Side chain swaps in a nanobody against a STAS/SEC14 protein

The target is a STAS/SEC14 domain-containing protein from Marixanthomonas, possibly just one domain of it.

Target sequence: MLSPEPILVELEFGTLEIHENCVISTINEGILFDKEERKKMYEVFEKYFEGKPFIYISNRKNDYTVNPTSYLQEDHFSNHLVGMAVLCYSQSSYDNALFEKQFYKRAFNVFYTVEACKLWAKEILHNKN

Starting nanobody, numbered sequentially rather than by an antibody scheme: QVQLQESGGGLVQAGGSLRLSCAASGNTFSIFAMGWYRQAPGKEREFVAGIVGDTTAYADSVKGRFTISRDNAKNTVYLQMNSLKPEDTAVYYCAAPLLGKDALYWGQGTQVTVSS

Predicted structure:
Amino acid sequence: MLSPEPILVELEFGTLEIHENCVISTINEGILFDKEERKKMYEVFEKYFEGKPFIYISNRKNDYTVNPTSYLQEDHFSNHLVGMAVLCYSQSSYDNALFEKQFYKRAFNVFYTVEACKLWAKEILHNKN
Amino acid sequence: QVQLQESGGGLVQAGGSLRLSCAASGNTFSIFAMGWYRQAPGKEREFVAGIVGDTTAYADSVKGRFTISRDNAKNTVYLQMNSLKPEDTAVYYCAAPLLGKDALYWGQGTQVTVSS
């Protein structure tokens, strides 16, 4: 159970909740999440997670599109981002996330509850040592 | 609205080949990616292949045997299936994630049956 309050970061296209070992995004409805959005989001990741491993949790509460080729772009902080969990609220969103998974090169899983996302994140980070 | 129509399914012997087509019609400007899924009887639907722009991805079970390609002038995606095995038997569905949606749109499916 997390004791400290998460840090909230507002971006033009969504909100990030920064936790000790993970970050949760809620992206605004109607956004096309592409390489420019990814770049801006990852600059925040670098600020708060420099030098330590973390998991990104994508909360698909709102209806928006990810261009999954954005996952193929290499960057210098990718060694600290261990993997990604997608939090879905419908079968349709789940199926779409599995399409995105095919373009992601690190650990990637899809869940229906935030508790499952956090449990998986804990397991993956523990195995990373 | 976008409509997806698969064709090219059928019965083929193991070791044979089939080519599936998925034609998109309607508001095709909203289609940035297309893919193929399959569902065998009693099993969950699984990803087969996808294409976004010039980038392709394949399920491990079909790599080296299946090739996805796209003809933008015809708004059509193809799945060339070679060296077919009985375990490839399934209904094959074309799918498209659409701009502005966290969803896939599905075709109606085409049956592929690979006999021993």

Every structure and effect described here is a computer prediction, with no lab measurement behind it.

Trial 1. The starting design is the template, the best design so far. What happens with T to A at position 56, a CDR2 residue that only grazes target F103?

Prediction: The variant binds about as tightly, and the template stays. Alanine grazes F103 too, so the threonine hydroxyl probably contributes little.

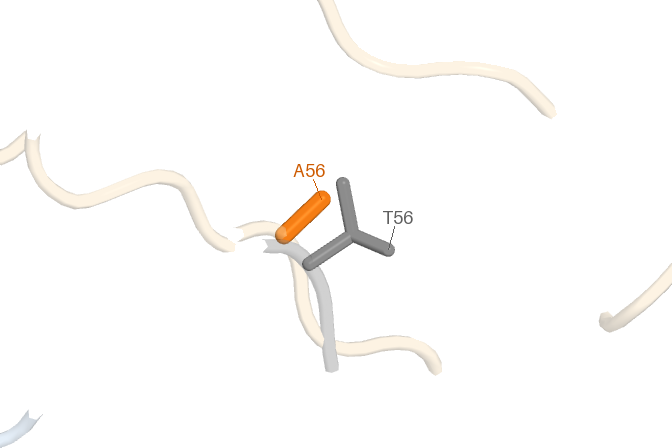
T to A at position 56, with no target residue near enough to draw; close-ups show old side chains in gray, new ones in orange and target residues in blue. These views use one predicted model apiece and draw its polar contacts as dashes; the text goes by what most predictions agree on, which may be fewer bonds.

Trial 2. What follows from G to R at position 35, A to G at 57 and G to T at 100? G35 in CDR1 brushes target F99, A57 in CDR2 rests against target Q102 and F103, and G100 in CDR3 makes a backbone hydrogen bond to target T65.

Prediction: This design binds much more weakly, with no reliable placement on the target. Arginine may crowd F99 and glycine gives up a packing methyl group, but the effects cannot be separated.

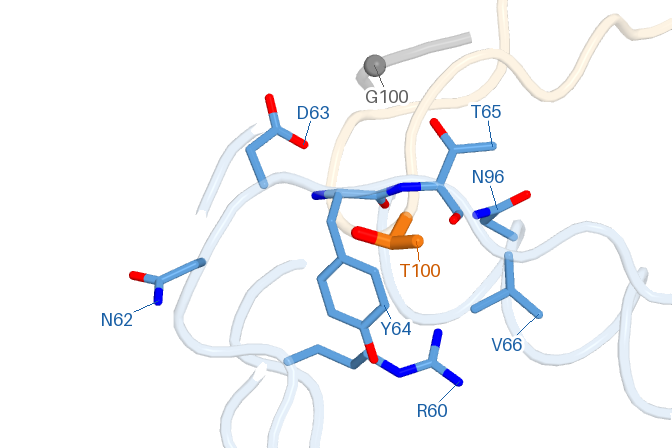
G to T at position 100, overlaid on the earlier pose near target D63, Y64 and T65.

Trial 3. How does CDR3 take L to M at position 99, K to R at 101 and L to P at 104? L99 lies against target L32, K101 has a backbone hydrogen bond to target T65, and L104 covers target D95 and N96.

Prediction: It binds more weakly, and the swaps are dropped. The nanobody shifts, M99 meeting target R60, Y64, V66 and E100, and R101 forming salt bridges with target E29 and D63. P104 keeps only N96. Binder L98 and G100 lose their backbone bonds to T65, which may outweigh the gains.

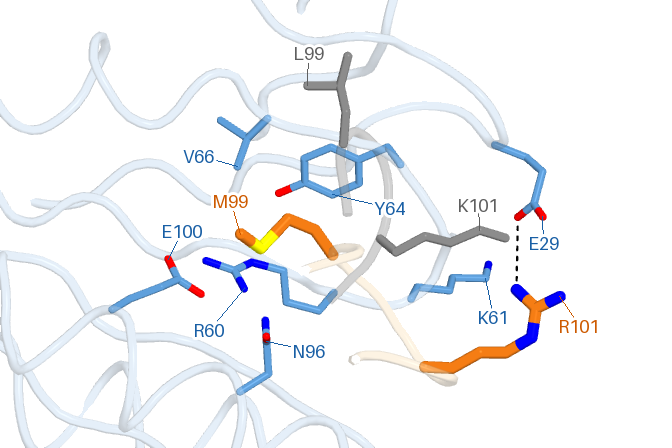
L to M at 99 and K to R at 101, with the old binder overlaid on the new pose near target E29, R60 and Y64.

Trial 4. What about G to Q at position 35, G to F at 50 and L to Y at 98? Both glycines skim target F99, G50 in CDR2 also skims target F103, and L98 in CDR3 has a backbone hydrogen bond to target T65.

Prediction: The trio binds far more weakly. Y98 keeps the backbone bond, Q35 presses on F99, and F50 meets target F99, Q102 and F103. However, binder A33 loses F99, while binder T55 and A57 lose F103. The added bulk may prop the surfaces apart.

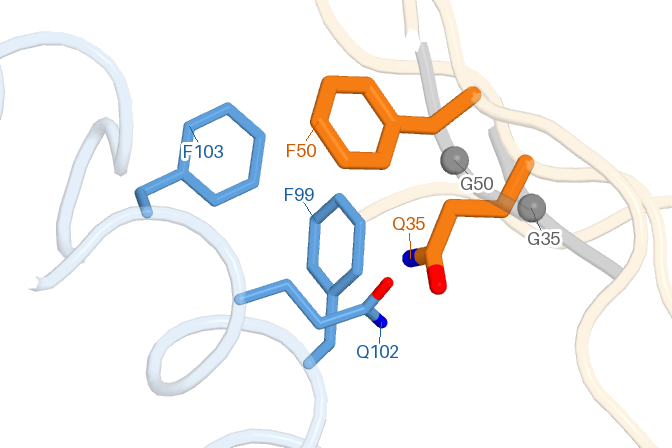
G to F at 50 and G to Q at 35, with target F99, Q102 and F103.

Trial 5. Does T to I at position 56 alter that residue's light touch on target F103?

Prediction: The design binds neither more tightly nor more weakly. Isoleucine still hardly reaches F103, suggesting that this side chain lies outside the packed interface.

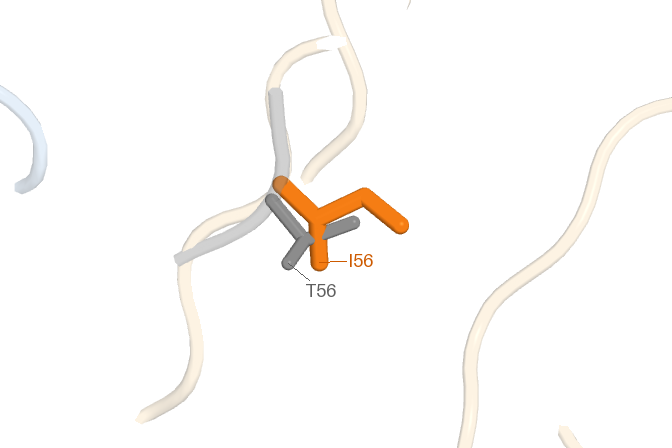
T to I at position 56, with no target residue within drawing range.

Trial 6. What comes of T to V at position 55, P to R at 97 and D to N at 102? T55 in CDR2 contacts target T69, L72 and F103. In CDR3, P97 sits on target F99, and D102 hydrogen bonds to target D63, S93 and N96, close to the like charge of target E100.

Prediction: Binding is about level, so the template stands. V55 loses L72, R97 bonds to N96 and forms a salt bridge with E100, and N102 keeps backbone bonds to D63 and S93. Binder L98 and K101 lose their bonds to target T65, so gains and losses may cancel.

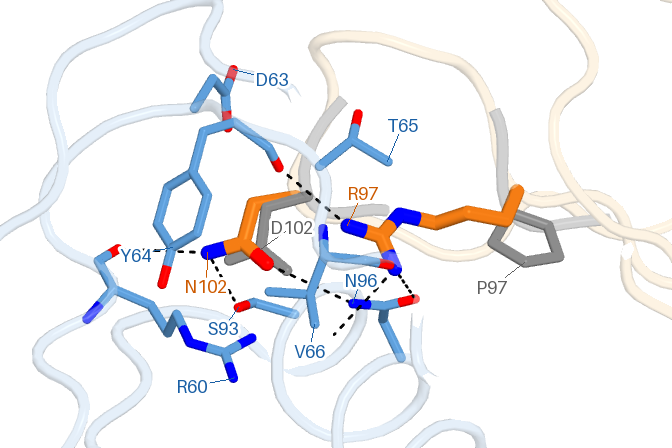
D to N at 102 and P to R at 97, near target D63, S93 and N96.

Trial 7. What does K to R at position 101 do alone, given the lysine's backbone bond to target T65?

Prediction: Little changes in binding strength. R101 lies against target Y64 and makes backbone bonds with it and target N96, while binder L98 lets go of T65. The loop seems to trade comparable contacts.

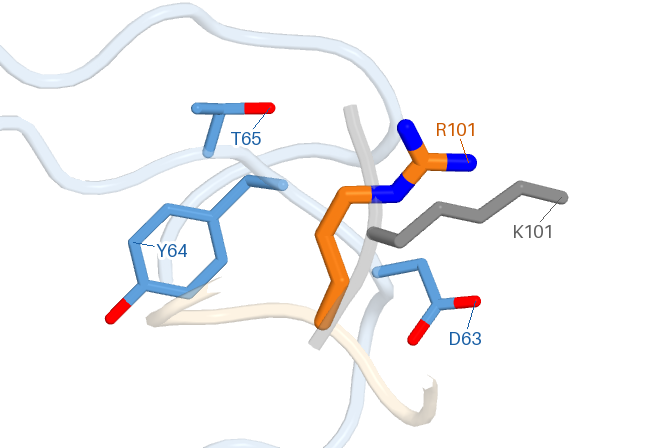
K to R at position 101, beside target D63, Y64 and T65.

Trial 8. How does G to H at position 50 fare, where glycine just reaches target F99 and F103?

Prediction: The nanobody binds much more weakly, and no dependable pose emerges. This lone swap suggests there is no room for a ring beneath the target's phenylalanines.

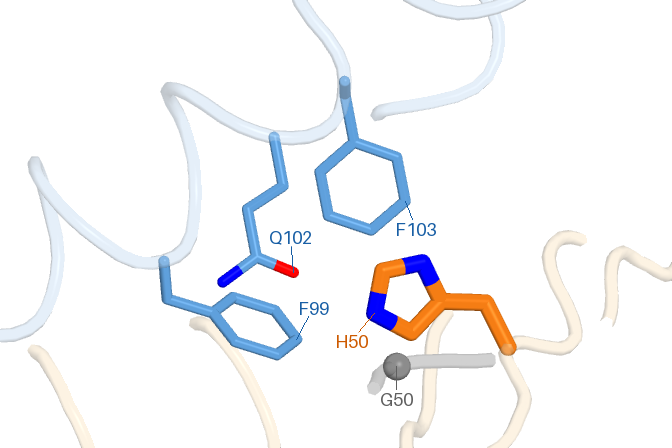
G to H at position 50, facing target F99, Q102 and F103.

Trial 9. And G to K at position 50, placing a flexible chain by the same two target rings?

Prediction: It too binds far more weakly, without a convincing pose. Flexibility apparently cannot make up for size, and burying a charge among aromatic rings could add to the cost.

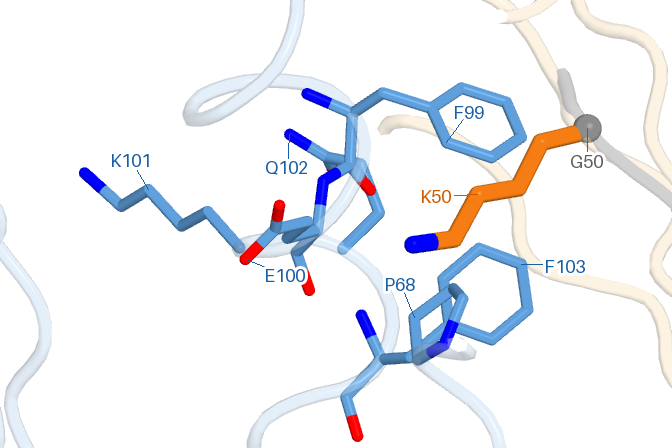
G to K at position 50, superimposed on the earlier pose near target P68, F99 and F103.

Trial 10. What is the effect of K to Y at position 101, where the template bonds to target T65 through the backbone?

Prediction: Binding stays roughly the same. Y101 retains that bond and leans on target D63. With lysine, arginine and tyrosine performing alike, the positive charge looks dispensable.

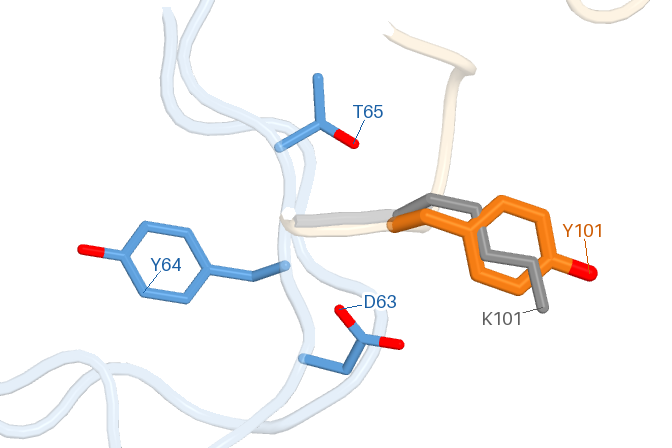
K to Y at position 101, with target D63, Y64 and T65.

Trial 11. What results from G to Y at position 50, T to V at 55 and L to K at 104? The old residues respectively skim target F99 and F103, contact target T69, L72 and F103, and cover target D95 and N96.

Prediction: The variant binds much more weakly and cannot be placed with confidence. Given trials 8 and 9, tyrosine at 50 is the likeliest cause, though it is not tested alone.

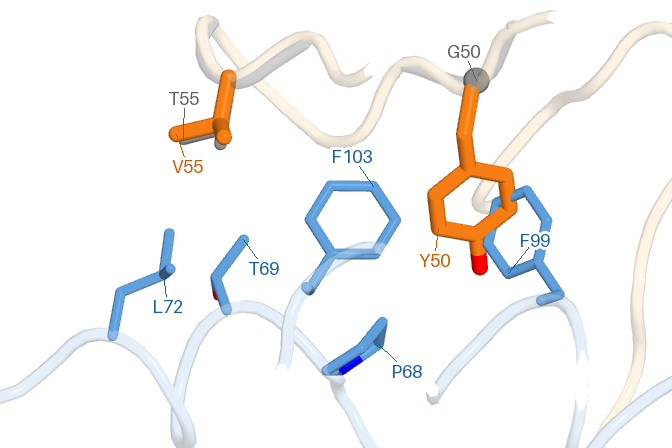
T to V at 55 and G to Y at 50, overlaid on the earlier pose near target T69, L72, F99 and F103.

Trial 12. What about G to S at position 50, T to I at 56 and G to E at 100? G50 brushes target F99 and F103, T56 grazes F103, and G100 has its backbone bond to target T65.

Prediction: This combination binds more weakly. Binder E100 keeps the bond, I56 has no lasting contact, and S50 meets F99, but binder F47 loses F99 and binder A57 loses F103. Since I56 is neutral alone, suspicion falls on the replaced glycines.

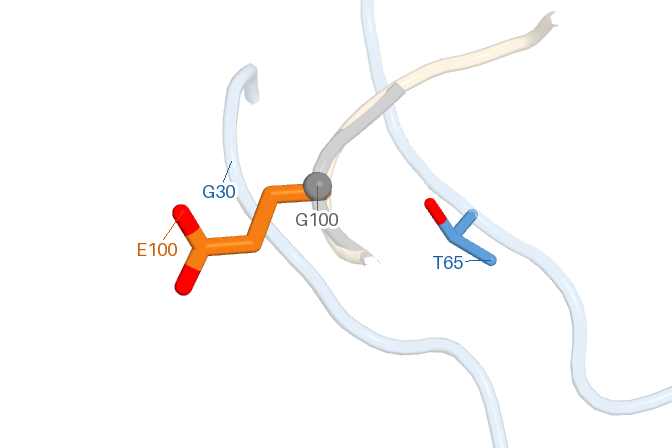
G to E at position 100, near target G30 and T65.

Trial 13. What happens with A to I at position 57, where alanine rests against target Q102 and F103?

Prediction: The design binds more tightly and becomes the template. Isoleucine touches the same pair, and its larger hydrophobic surface probably fits them more fully. Binder T55 loses F103, while binder L104 and W106 gain hydrogen bonds to target S92 and D95 respectively. Binder D102 gains a salt bridge to target R60, but that also appears in neutral trials, so it explains little.

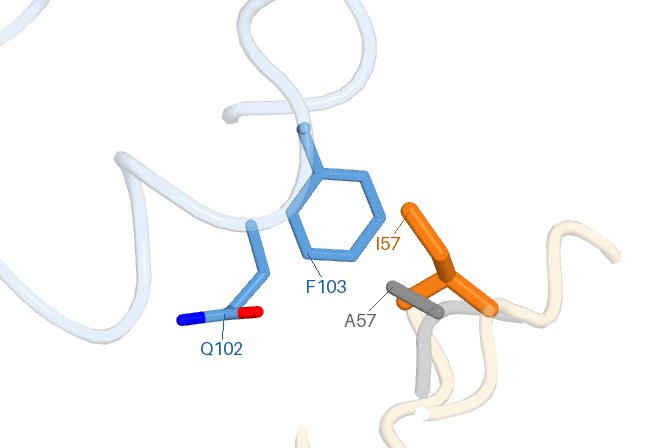
A to I at position 57, against target Q102 and F103.

Trial 14. How does this template respond to T to L at position 55, G to W at 100 and K to R at 101? T55 now contacts target T69, and the other two make backbone bonds to target T65.

Prediction: It binds far more weakly, and the swaps are discarded. L55 reaches target L72 and F103, but W100 finds no stable partner and R101 only brushes target D63 and Y64. Both bonds to T65 disappear. Tryptophan may distort the loop, although this trial does not isolate it.

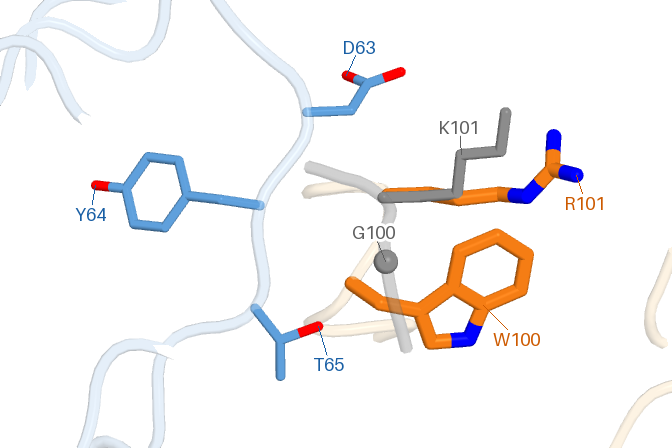
G to W at 100 and K to R at 101, near target D63, Y64 and T65.

Trial 15. What does G to N at position 35 do, where glycine lightly touches target F99?

Prediction: Binding is much weaker, with no trustworthy pose. As with arginine and glutamine here, a polar side chain probably intrudes on the space F99 needs.

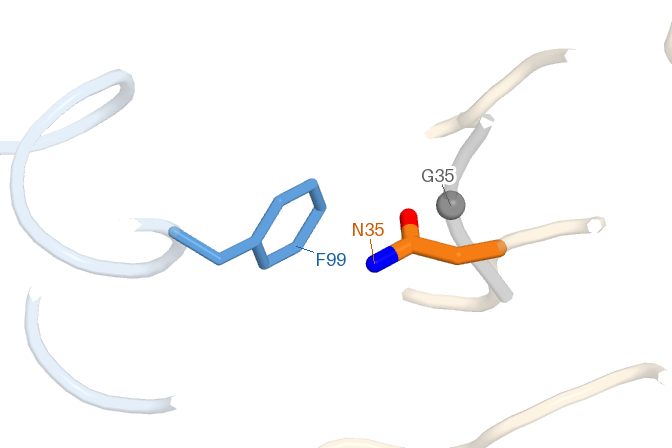
G to N at position 35, next to target F99.

Trial 16. Does F to S at position 29 matter, at a CDR1 residue with no consistent target contact?

Prediction: The variant binds about as tightly and is not adopted. Serine also stays clear of the target, which likely explains the indifference.

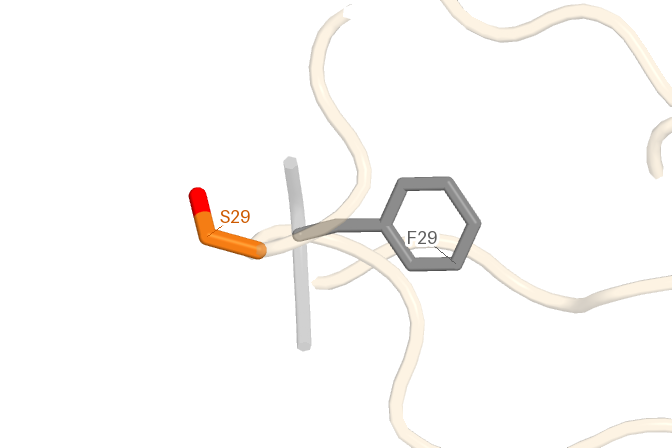
F to S at position 29, with no target residue close enough to show.

Trial 17. What follows from G to K at position 53, P to T at 97 and D to N at 102? G53 in CDR2 has no regular target contact, and P97 sits on target F99. D102 has a salt bridge to target R60 and hydrogen bonds to target D63, Y64, S93 and N96, but lies near target E100.

Prediction: The design binds more tightly, and all three swaps are kept. K53 stays off the target, and T97 only skims N96 and F99. N102 hydrogen bonds to the backbone of target R60 and N62, and keeps bonds to D63, Y64 and S93. A neutral amide avoids repulsion from E100 and can donate hydrogen bonds, which may outweigh the lost salt bridge. Still, the credit is uncertain, since N102 is never tested alone and also features in the neutral trial 6.

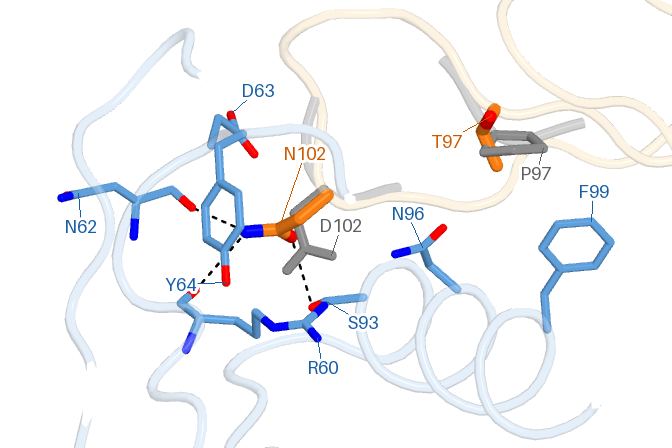
D to N at 102 and P to T at 97, among target R60, N62, D63, Y64, S93, N96 and F99.

The best design overall carries K53, I57, T97 and N102. It is predicted to bind much more tightly than the start, with a confidently modelled interface.

Final sequence: QVQLQESGGGLVQAGGSLRLSCAASGNTFSIFAMGWYRQAPGKEREFVAGIVKDTTIYADSVKGRFTISRDNAKNTVYLQMNSLKPEDTAVYYCAATLLGKNALYWGQGTQVTVSS

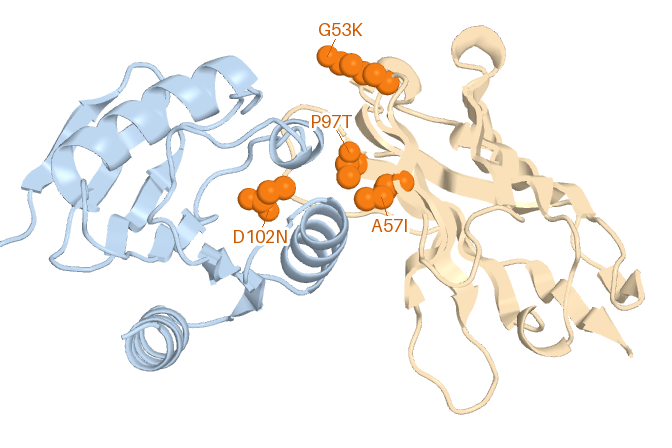
The whole final complex, with the target in pale blue, the binder in pale orange and side chains that differ from the start as orange spheres.

The predictions favor a close hydrophobic fit around the target's helical F99 and F103. Binder A33, Y37, F47 and V52 surround F99, and isoleucine at 57, against F103, is the only swap that helps on its own. They also favor leaving glycine at binder positions 35 and 50, since every variant with a side chain at either is predicted to bind more weakly.

Along the target loop from R60 to T65, the predictions favor backbone hydrogen bonds from CDR3, including those of binder L98 and G100 to T65. Glycine looks safest at 100, though it is only replaced in combinations. Asparagine appears to suit 102, near the target's acidic E100, while binder L104 and W106 hold the region around target S92, D95 and N96. Binder positions 29, 56 and 101 tolerate the single swaps tried. The main thing to avoid is bulk where the nanobody already lies close to the target, even when it adds contacts.